The binder covers a patch of a bacterial RimJ/RimL-family protein N-acetyltransferase where helices, strands and loops meet, mixing hydrophobic side chains with charged ones. It is a nanobody of 120 residues. None of these designs has been made or tested, so all structures and outcomes are computed predictions.

Target sequence: MIEQNKFVQSLEKDFTTAVPISDGVVTIRLMSDIDADAYAAGADDALVKRFAHLPLEKYTPQVVRNMIRGVIADRLRDRTLAVLTIADASSDSFLGSLVIFDIKKEDAEIGYWVAPTHRGHGVSGRALILSIEIARILGLKKLRARTVRENPASEKSLLKAGFSWVSEAQLEETPSGKIEMSICYCVEL

Starting nanobody: DVQLVESGGGLVQAGGSLRLSCAASGFISNVLEDYWGRQAPGKGREWVSFIMAFRGAKAYASSVKGRFTISRDNAKNTLYLQMNNLKPEDTALYYCAKESIRDEDLVYSWGQGTQVTVSS

Computed backbone of the complex, before any changes:
Amino acid sequence: MIEQNKFVQSLEKDFTTAVPISDGVVTIRLMSDIDADAYAAGADDALVKRFAHLPLEKYTPQVVRNMIRGVIADRLRDRTLAVLTIADASSDSFLGSLVIFDIKKEDAEIGYWVAPTHRGHGVSGRALILSIEIARILGLKKLRARTVRENPASEKSLLKAGFSWVSEAQLEETPSGKIEMSICYCVEL
Amino acid sequence: DVQLVESGGGLVQAGGSLRLSCAASGFISNVLEDYWGRQAPGKGREWVSFIMAFRGAKAYASSVKGRFTISRDNAKNTLYLQMNNLKPEDTALYYCAKESIRDEDLVYSWGQGTQVTVSS
Repeated sequence: MIEQNKFVQSLEKDFTTAVPISDGVVTIRLMSDIDADAYAAGADDALVKRFAHLPLEKYTPQVVRNMIRGVIADRLRDRTLAVLTIADASSDSFLGSLVIFDIKKEDAEIGYWVAPTHRGHGVSGRALILSIEIARILGLKKLRARTVRENPASEKSLLKAGFSWVSEAQLEETPSGKIEMSICYCVEL
Repeated sequence: DVQLVESGGGLVQAGGSLRLSCAASGFISNVLEDYWGRQAPGKGREWVSFIMAFRGAKAYASSVKGRFTISRDNAKNTLYLQMNNLKPEDTALYYCAKESIRDEDLVYSWGQGTQVTVSS
């Protein structure tokens, strides 16, 4: 049997075994149609697109709803990628998004963004800590994350959540086709 | 409209390799995902591999992990599937597909397929 530890694969457990999960202030849960307006508003911001690597030129609520019914649902079903909502635990309002992707035998990568109107209130750090617990429930041994030098707030959040620096200068193509240098972090579970 | 044309199929002995290509032409915009699927004689369609616009995220069906590699050349609008260590059970019609947004709706485009036959 061919060794597959270098290639992306599907999880053995369903993502729904690990969400929803909450710390009493934020909840990580499946994305639903109620998130479409807020997701579109946040995702249409140029800095969100750049730092979260969002590929479409324009996000509207209808585009987001169609993504939820299409690619997002399909990847949840085949256990290869999850687009999740970071929600306020009290109101269930959309605060941002968390993506689990590039899943390998014992590790996966996460990406996240917090809507511009909800920044500065510790949301990203709480979401990162919850993502670690999600990964444990899913049976993963390590989480990976990336940021860029131009986004020091992301680095602060990763370090506070327990991620450690791994490497620098890993080239990555942006949705616009530009190659960017990334900074890699990880946490052992 | 988008047109997808596969090529590179053929007859190969078990253990061999093939590289499939899927050339896209026409209006190509707002792509969410490119993928390869296959359909073996007397079976339903199954997905083989995808590559998303989001960060180039990839995945492979368990039956082909470690043997197949998906890649994309955006300058040529071409999707590839490198297939190594081929087995008789890989025999199928291989087709590429593209999921995109047009006028806010999902649009699926499919190629006609290219036949891969693996002899024992």

Numbering runs sequentially along each chain, not by an antibody scheme. Each trial mutates the running best, initially the starting nanobody.

## Trial 1: CDR2

Does F54→W/R55→G/K58→M/A59→W improve binding to the target? Yes, it is predicted to, and this becomes the running best.

Binder F54 rests against target V99 and F101. In a shifted pose, the larger W54 keeps V99 and reaches target P55, M67, V71, I72, L81 and V83, a hydrophobic surface suited to its broad ring. G55 gives up arginine's salt bridges to target E109 and E172 but removes a positive charge near target R146. M58 makes a backbone hydrogen bond with target V8, and W59 leans on V8 where alanine met target T80. No one mutation can take the credit.

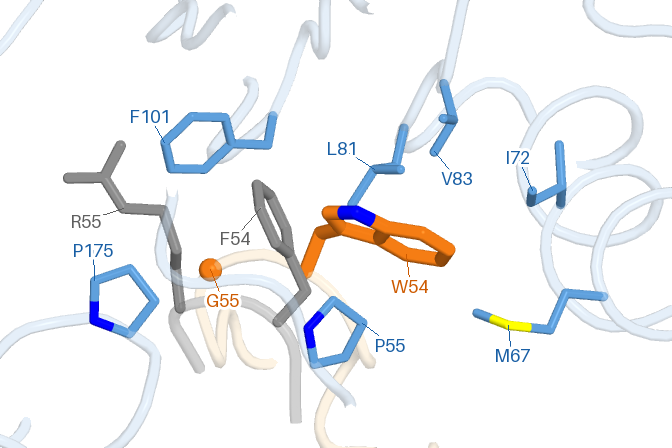
F54→W/R55→G near target P55, M67, L81 and F101, with old side chains gray, new ones orange and target residues blue. Each close-up shows one of several predicted models, with close polar atoms joined by dashes; only those that persist from model to model count as bonds in the text.

## Trial 2: Positions 52 and 108

Does M52→L/Y108→D compromise binding? Yes, predicted binding suffers badly, and no reliable pose emerges.

Binder M52 lies against target V8, R75, T80 and L81, while Y108 only grazes target D74. Branched leucine may fit less well than flexible methionine, or aspartate may repel D74.

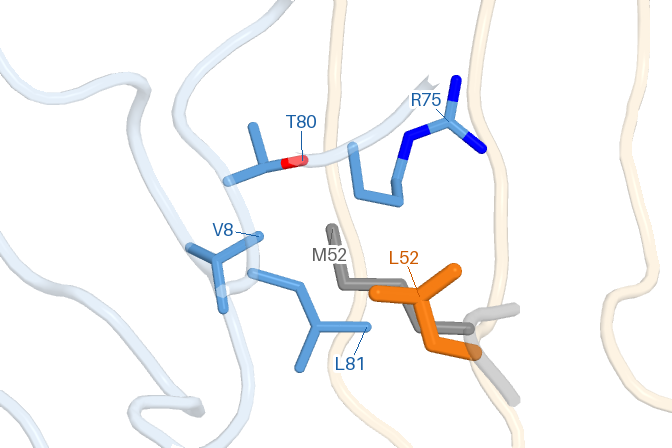
M52→L beside target V8, R75, T80 and L81.

## Trial 3: Position 59

Should you expect W59→A to boost binding? No, expect a steep decline.

Alanine removes the ring that rests on target V8, and the nanobody can no longer be placed with confidence. This particular design seems to depend on that bulk.

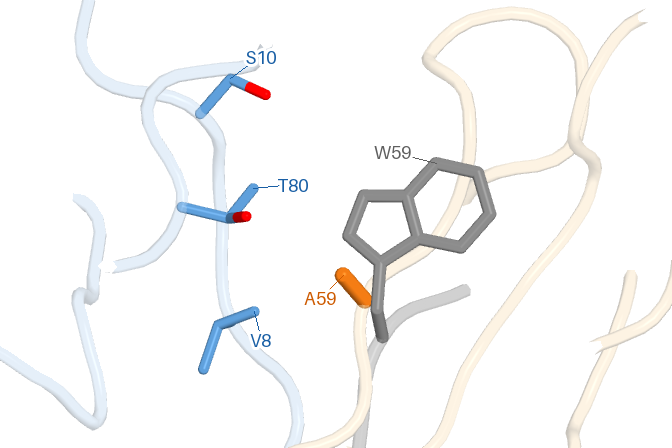
W59→A beside target V8, S10 and T80.

## Trial 4: Position 101

Should you expect I101→V to leave binding intact, or change it? Expect it to stay about the same, so the running best keeps isoleucine.

Binder I101 contacts target V63. Valine, also branched and hydrophobic, keeps that contact and adds target L56. Elsewhere, binder L106 gains target M67 while W59 loses target V8, changes that may balance out.

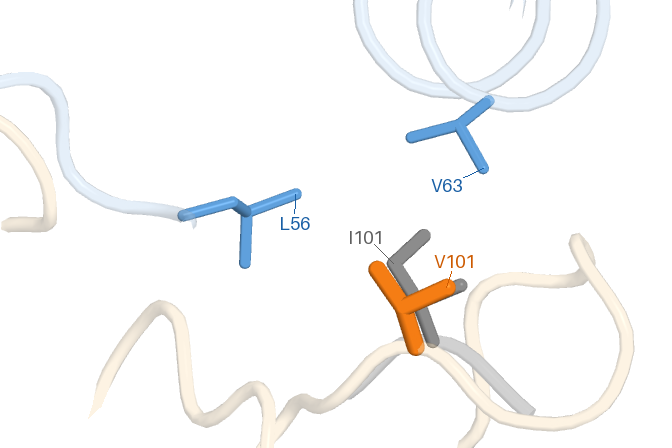
I101→V beside target L56 and V63.

## Trial 5: Positions 30, 33, 55 and 101

Does N30→V/E33→R/G55→N/I101→L improve binding? No, it makes predicted binding much worse and leaves the pose uncertain.

Binder E33 touches target V71 and forms a salt bridge with target R75, so arginine plausibly turns attraction into repulsion. The other mutations may contribute, since N30 meets target L56, I101 meets target V63, and G55 skims target F101 and P175.

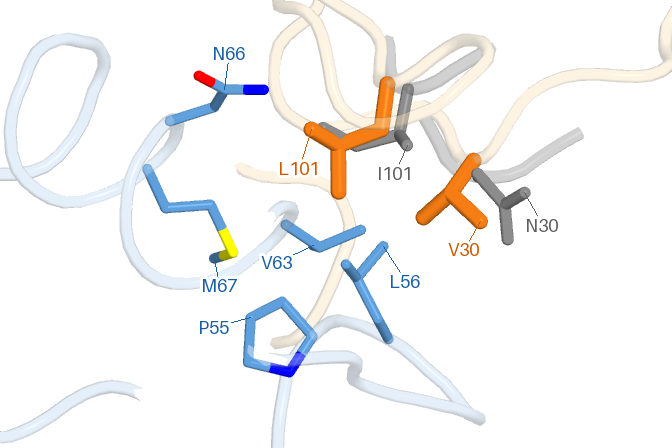
N30→V/I101→L, overlaid on the earlier pose, near target L56, V63 and M67.

## Trial 6: Positions 32, 50, 55 and 108

Does L32→H/F50→L/G55→S/Y108→Q compromise binding? Yes, severely in the prediction, which offers no dependable complex.

Histidine brings polarity where binder L32 sits among target P55, L56 and M67, and leucine removes the F50 ring that lies against target R75. Either could matter more than the mutations at G55 and Y108, which scarcely reach the target.

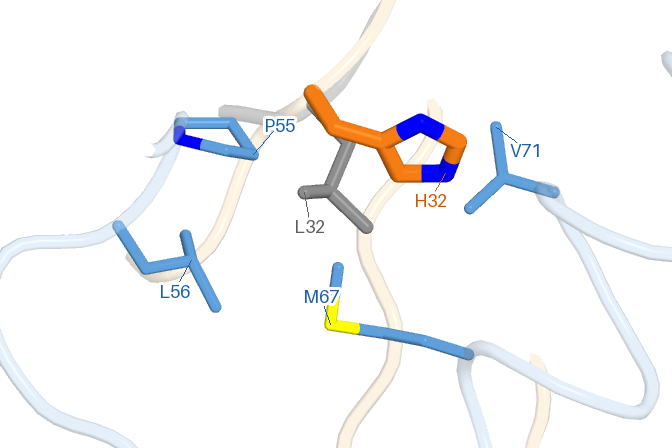
L32→H, overlaid on the earlier pose, near target P55, L56, M67 and V71.

## Trial 7: Positions 30, 59, 104 and 105

Should you expect N30→E/W59→M/E104→N/D105→N to boost binding? No, expect a large decline, with no trustworthy pose.

Binder E104 hydrogen-bonds to target T60 and, through backbone, N66, while lying along Q62 and V63. D105 only brushes target N66. Neutralizing both may unsettle CDR3, but the contacts of N30 with target L56 and W59 with target V8 are also at stake.

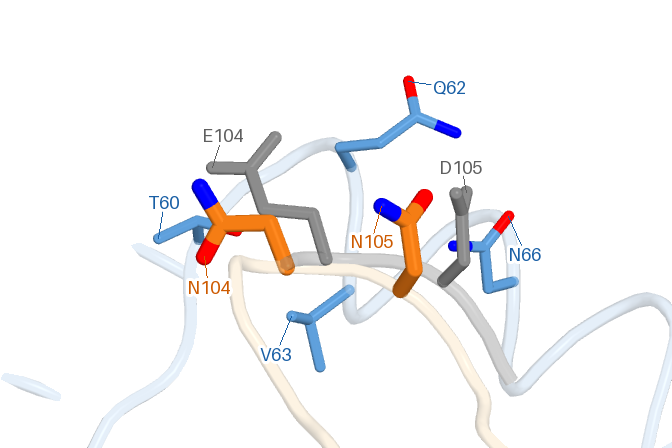
E104→N/D105→N near target T60, Q62, V63 and N66.

## Trial 8: Positions 32, 59, 101 and 108

Will L32→T/W59→L/I101→L/Y108→S leave binding intact, or change it? It changes predicted binding, much for the worse.

Smaller side chains may weaken the hold of binder L32 on target P55, L56 and M67, and of W59 on target V8. Position 101 also changes shape beside target V63, and position 108 loses its ring near target D74. Without a credible pose, the cause stays open.

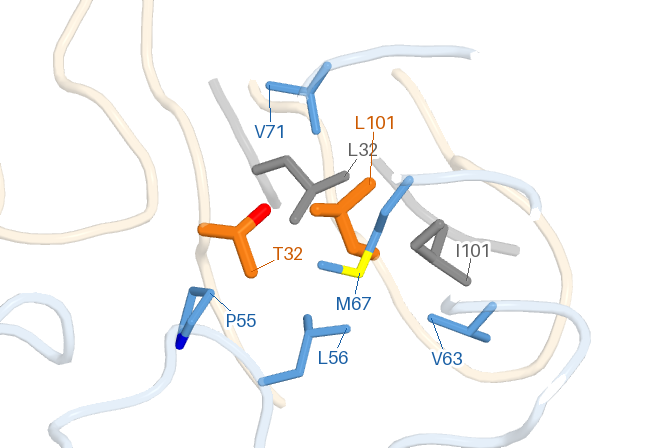
L32→T/I101→L near target P55, L56, V63 and M67.

## Trial 9: Positions 58 and 100

Does M58→K/S100→R improve binding? Yes, computed binding improves, and both mutations carry forward.

Restoring lysine leaves only a glancing contact with target V8, where M58 had a backbone hydrogen bond, and binder W59 also loosens from V8. Neither serine nor arginine at position 100 contacts the target consistently. The contacts do not explain this gain.

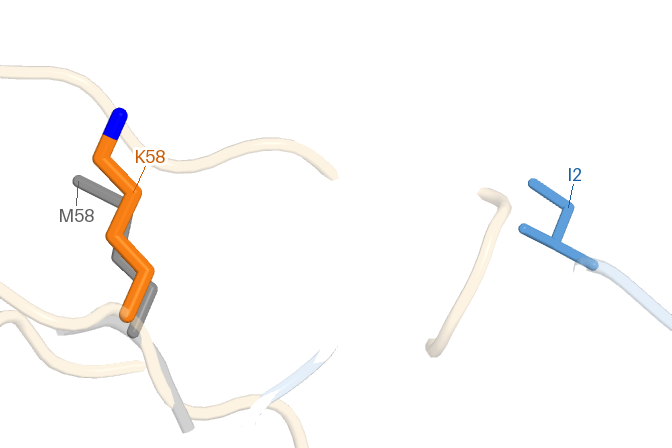
M58→K shown with target I2.

## Trial 10: Position 32

Does L32→Y compromise binding? Yes, modelled binding falls sharply.

Tyrosine keeps leucine's contacts with target P55, L56 and M67 and adds V71, while binder E99 no longer sits near the like-charged target D74. These changes look favorable and do not account for the loss. Perhaps the site tolerates a bulky ring or its hydroxyl poorly.

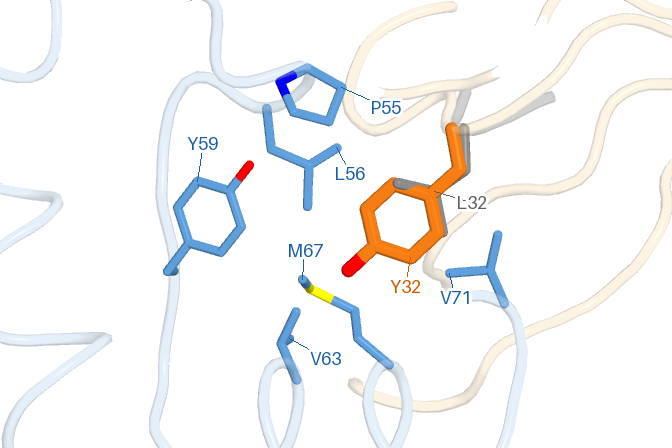
L32→Y among target P55, L56, M67 and V71.

## Trial 11: Positions 33, 59, 99 and 104

Should you expect E33→T/W59→L/E99→G/E104→T to boost binding? No, expect a major drop and an unresolved pose.

Glycine removes the negative charge of binder E99 near target D74. However, threonine cannot reproduce E33's salt bridge to target R75 and may miss E104's hydrogen bond to target T60, costs that could outweigh any relief. The replaced W59 has only faint contact with target V8 and T80.

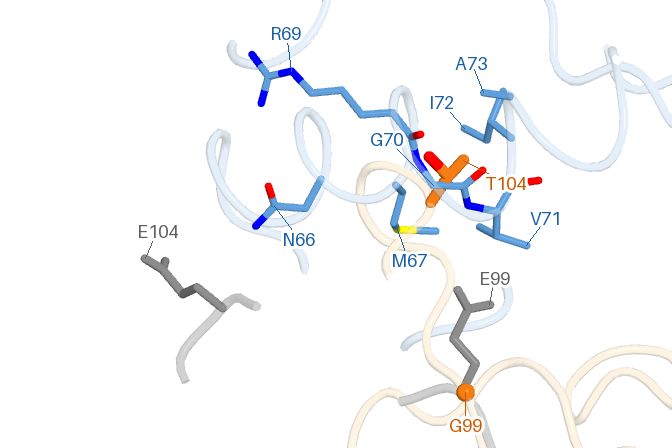
E99→G/E104→T, overlaid on the earlier pose, near target N66, G70 and V71.

## Trial 12: Position 59

Should you expect W59→A to leave binding intact in this design, or change it? Expect a change for the better, giving a new running best.

Where tryptophan only brushes target V8 and T80, alanine settles against target F7 in a shifted pose. Binder W47 and F50 also gain F7, and E33 adds packing against target R75. In exchange, binder L32, M52 and W54 lose target P55, T80 and I72, respectively.

The same mutation is very costly in trial 3, and only M58→K/S100→R separates the two backgrounds. With the ring already loosened from target V8, removing it may cost little and make room for F7.

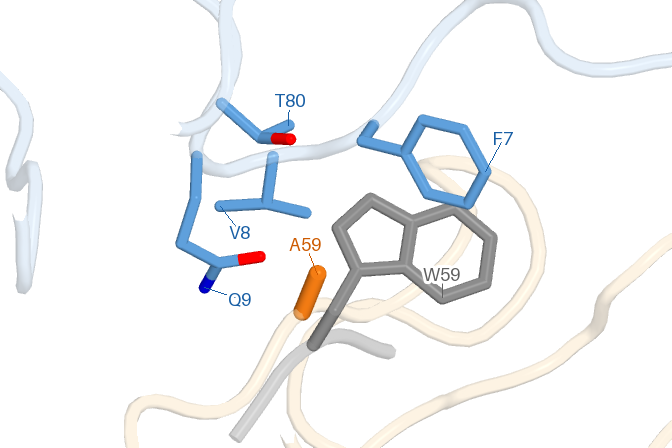
W59→A beside target F7, V8, Q9 and T80.

## Trial 13: Positions 30, 55, 101 and 106

Does N30→H/G55→P/I101→K/L106→F improve binding? No, it makes predicted binding far worse, with no convincing placement.

Lysine puts a charge where binder I101 meets hydrophobic target V63, and proline restricts the backbone near target F101 and P175. Rings may also crowd the sites where N30 meets target L56 and L106 meets target N66 and G70. Any of these could be responsible.

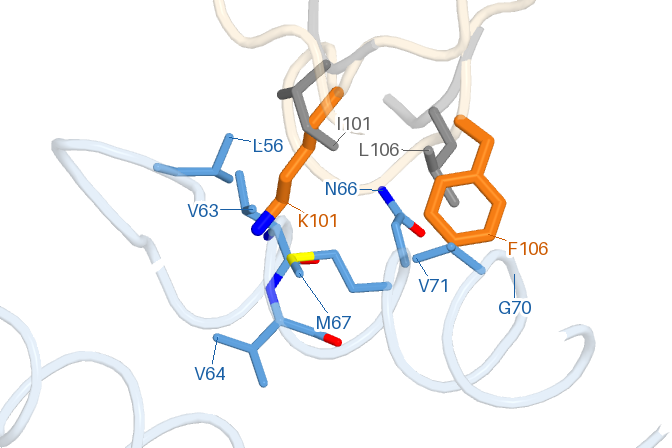
I101→K/L106→F, overlaid on the earlier pose, near target V63, N66 and G70.

## Trial 14: Positions 101 and 108

Does I101→T/Y108→S compromise binding? Yes, a heavy loss is predicted.

Binder position 101 trades target V63 for L56, and S108 lacks tyrosine's light contact with target D74. Binder N30 gains a hydrogen bond to the target E57 backbone, and L32 regains target P55. Meanwhile, E33 loses packing against target R75, and E99 leaves target V71 and D74. Since similarly shaped valine is tolerated at 101, threonine's polarity is a plausible cause, though Y108→S may contribute.

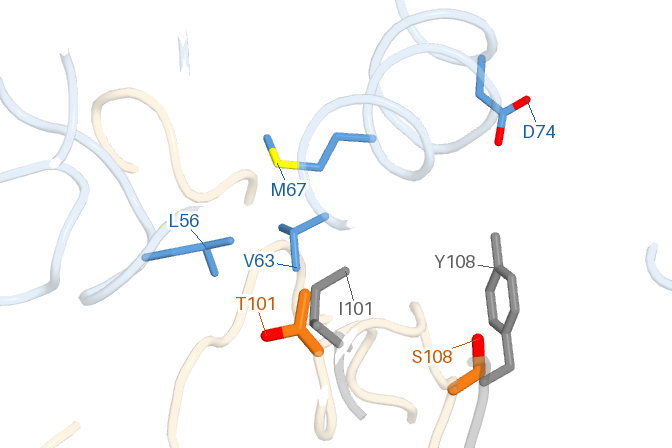
I101→T/Y108→S near target L56, V63, M67 and D74.

## Trial 15: Positions 52, 54, 55 and 104

Should you expect M52→N/W54→F/G55→W/E104→N to boost binding? No, expect a sharp decline.

The pose shifts, and polar N52 hardly reaches methionine's partners, target R75 and L81. Binder F54 loses target P55 and V99 but gains I72. W55 spreads over target A52, H53, V99, F101 and G111, far beyond glycine's reach, while N104 retains the hydrogen bonds to target T60 and N66. Binder E33, F50 and A57 lose packing against target R75, F7 and D102, respectively. The new contacts apparently cannot make up for those lost.

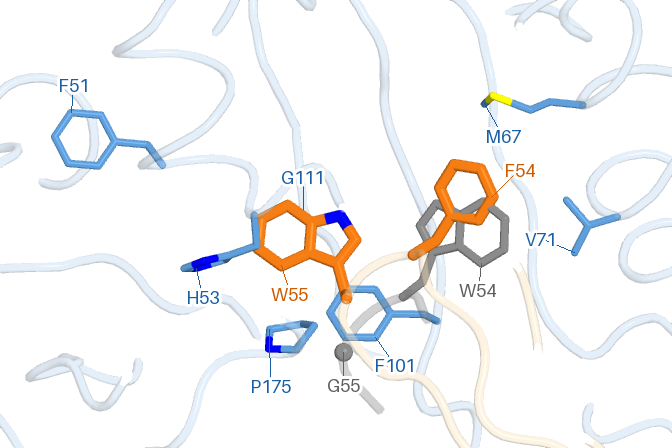
W54→F/G55→W near target H53, M67, V71, F101 and G111.

## What the predictions favor

The best design overall comes from trial 12. It differs from the start by F54→W/R55→G/S100→R and is predicted to bind far better.

Its sequence: DVQLVESGGGLVQAGGSLRLSCAASGFISNVLEDYWGRQAPGKGREWVSFIMAWGGAKAYASSVKGRFTISRDNAKNTLYLQMNNLKPEDTALYYCAKERIRDEDLVYSWGQGTQVTVSS

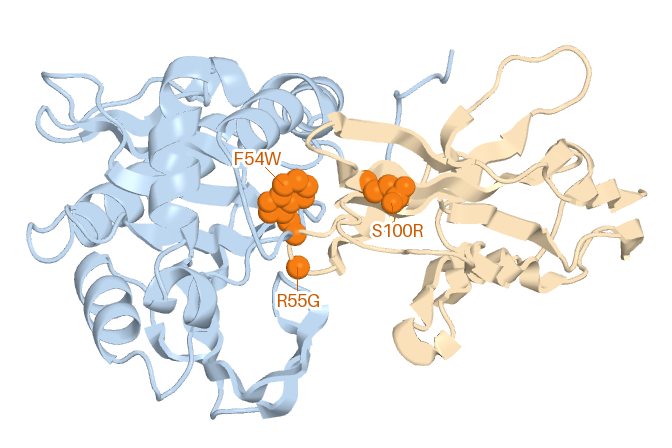
The final complex, with the target pale blue, the binder pale orange and side chains that differ from the start as orange spheres.

The predictions favor a hydrophobic center: binder W54 spanning target P55, M67, V71, L81, V83 and V99, leucine at 32 against target L56 and M67, and methionine at 52 against target R75 and L81. Isoleucine or valine at 101 suits target V63. Glutamates supply polar anchors, 33 to target R75 and 104 to target T60. Alanine at 59 joins the aromatic W47 and F50 around target F7, but is favored only in the background carrying K58 and R100. Several preferences, including W54, G55 and R100, rest on grouped mutations and remain tentative.

The predictions argue against tyrosine at 32 and, less certainly, against polar residues at 52 or 101, replacing G55 or Y108, and giving up either glutamate anchor.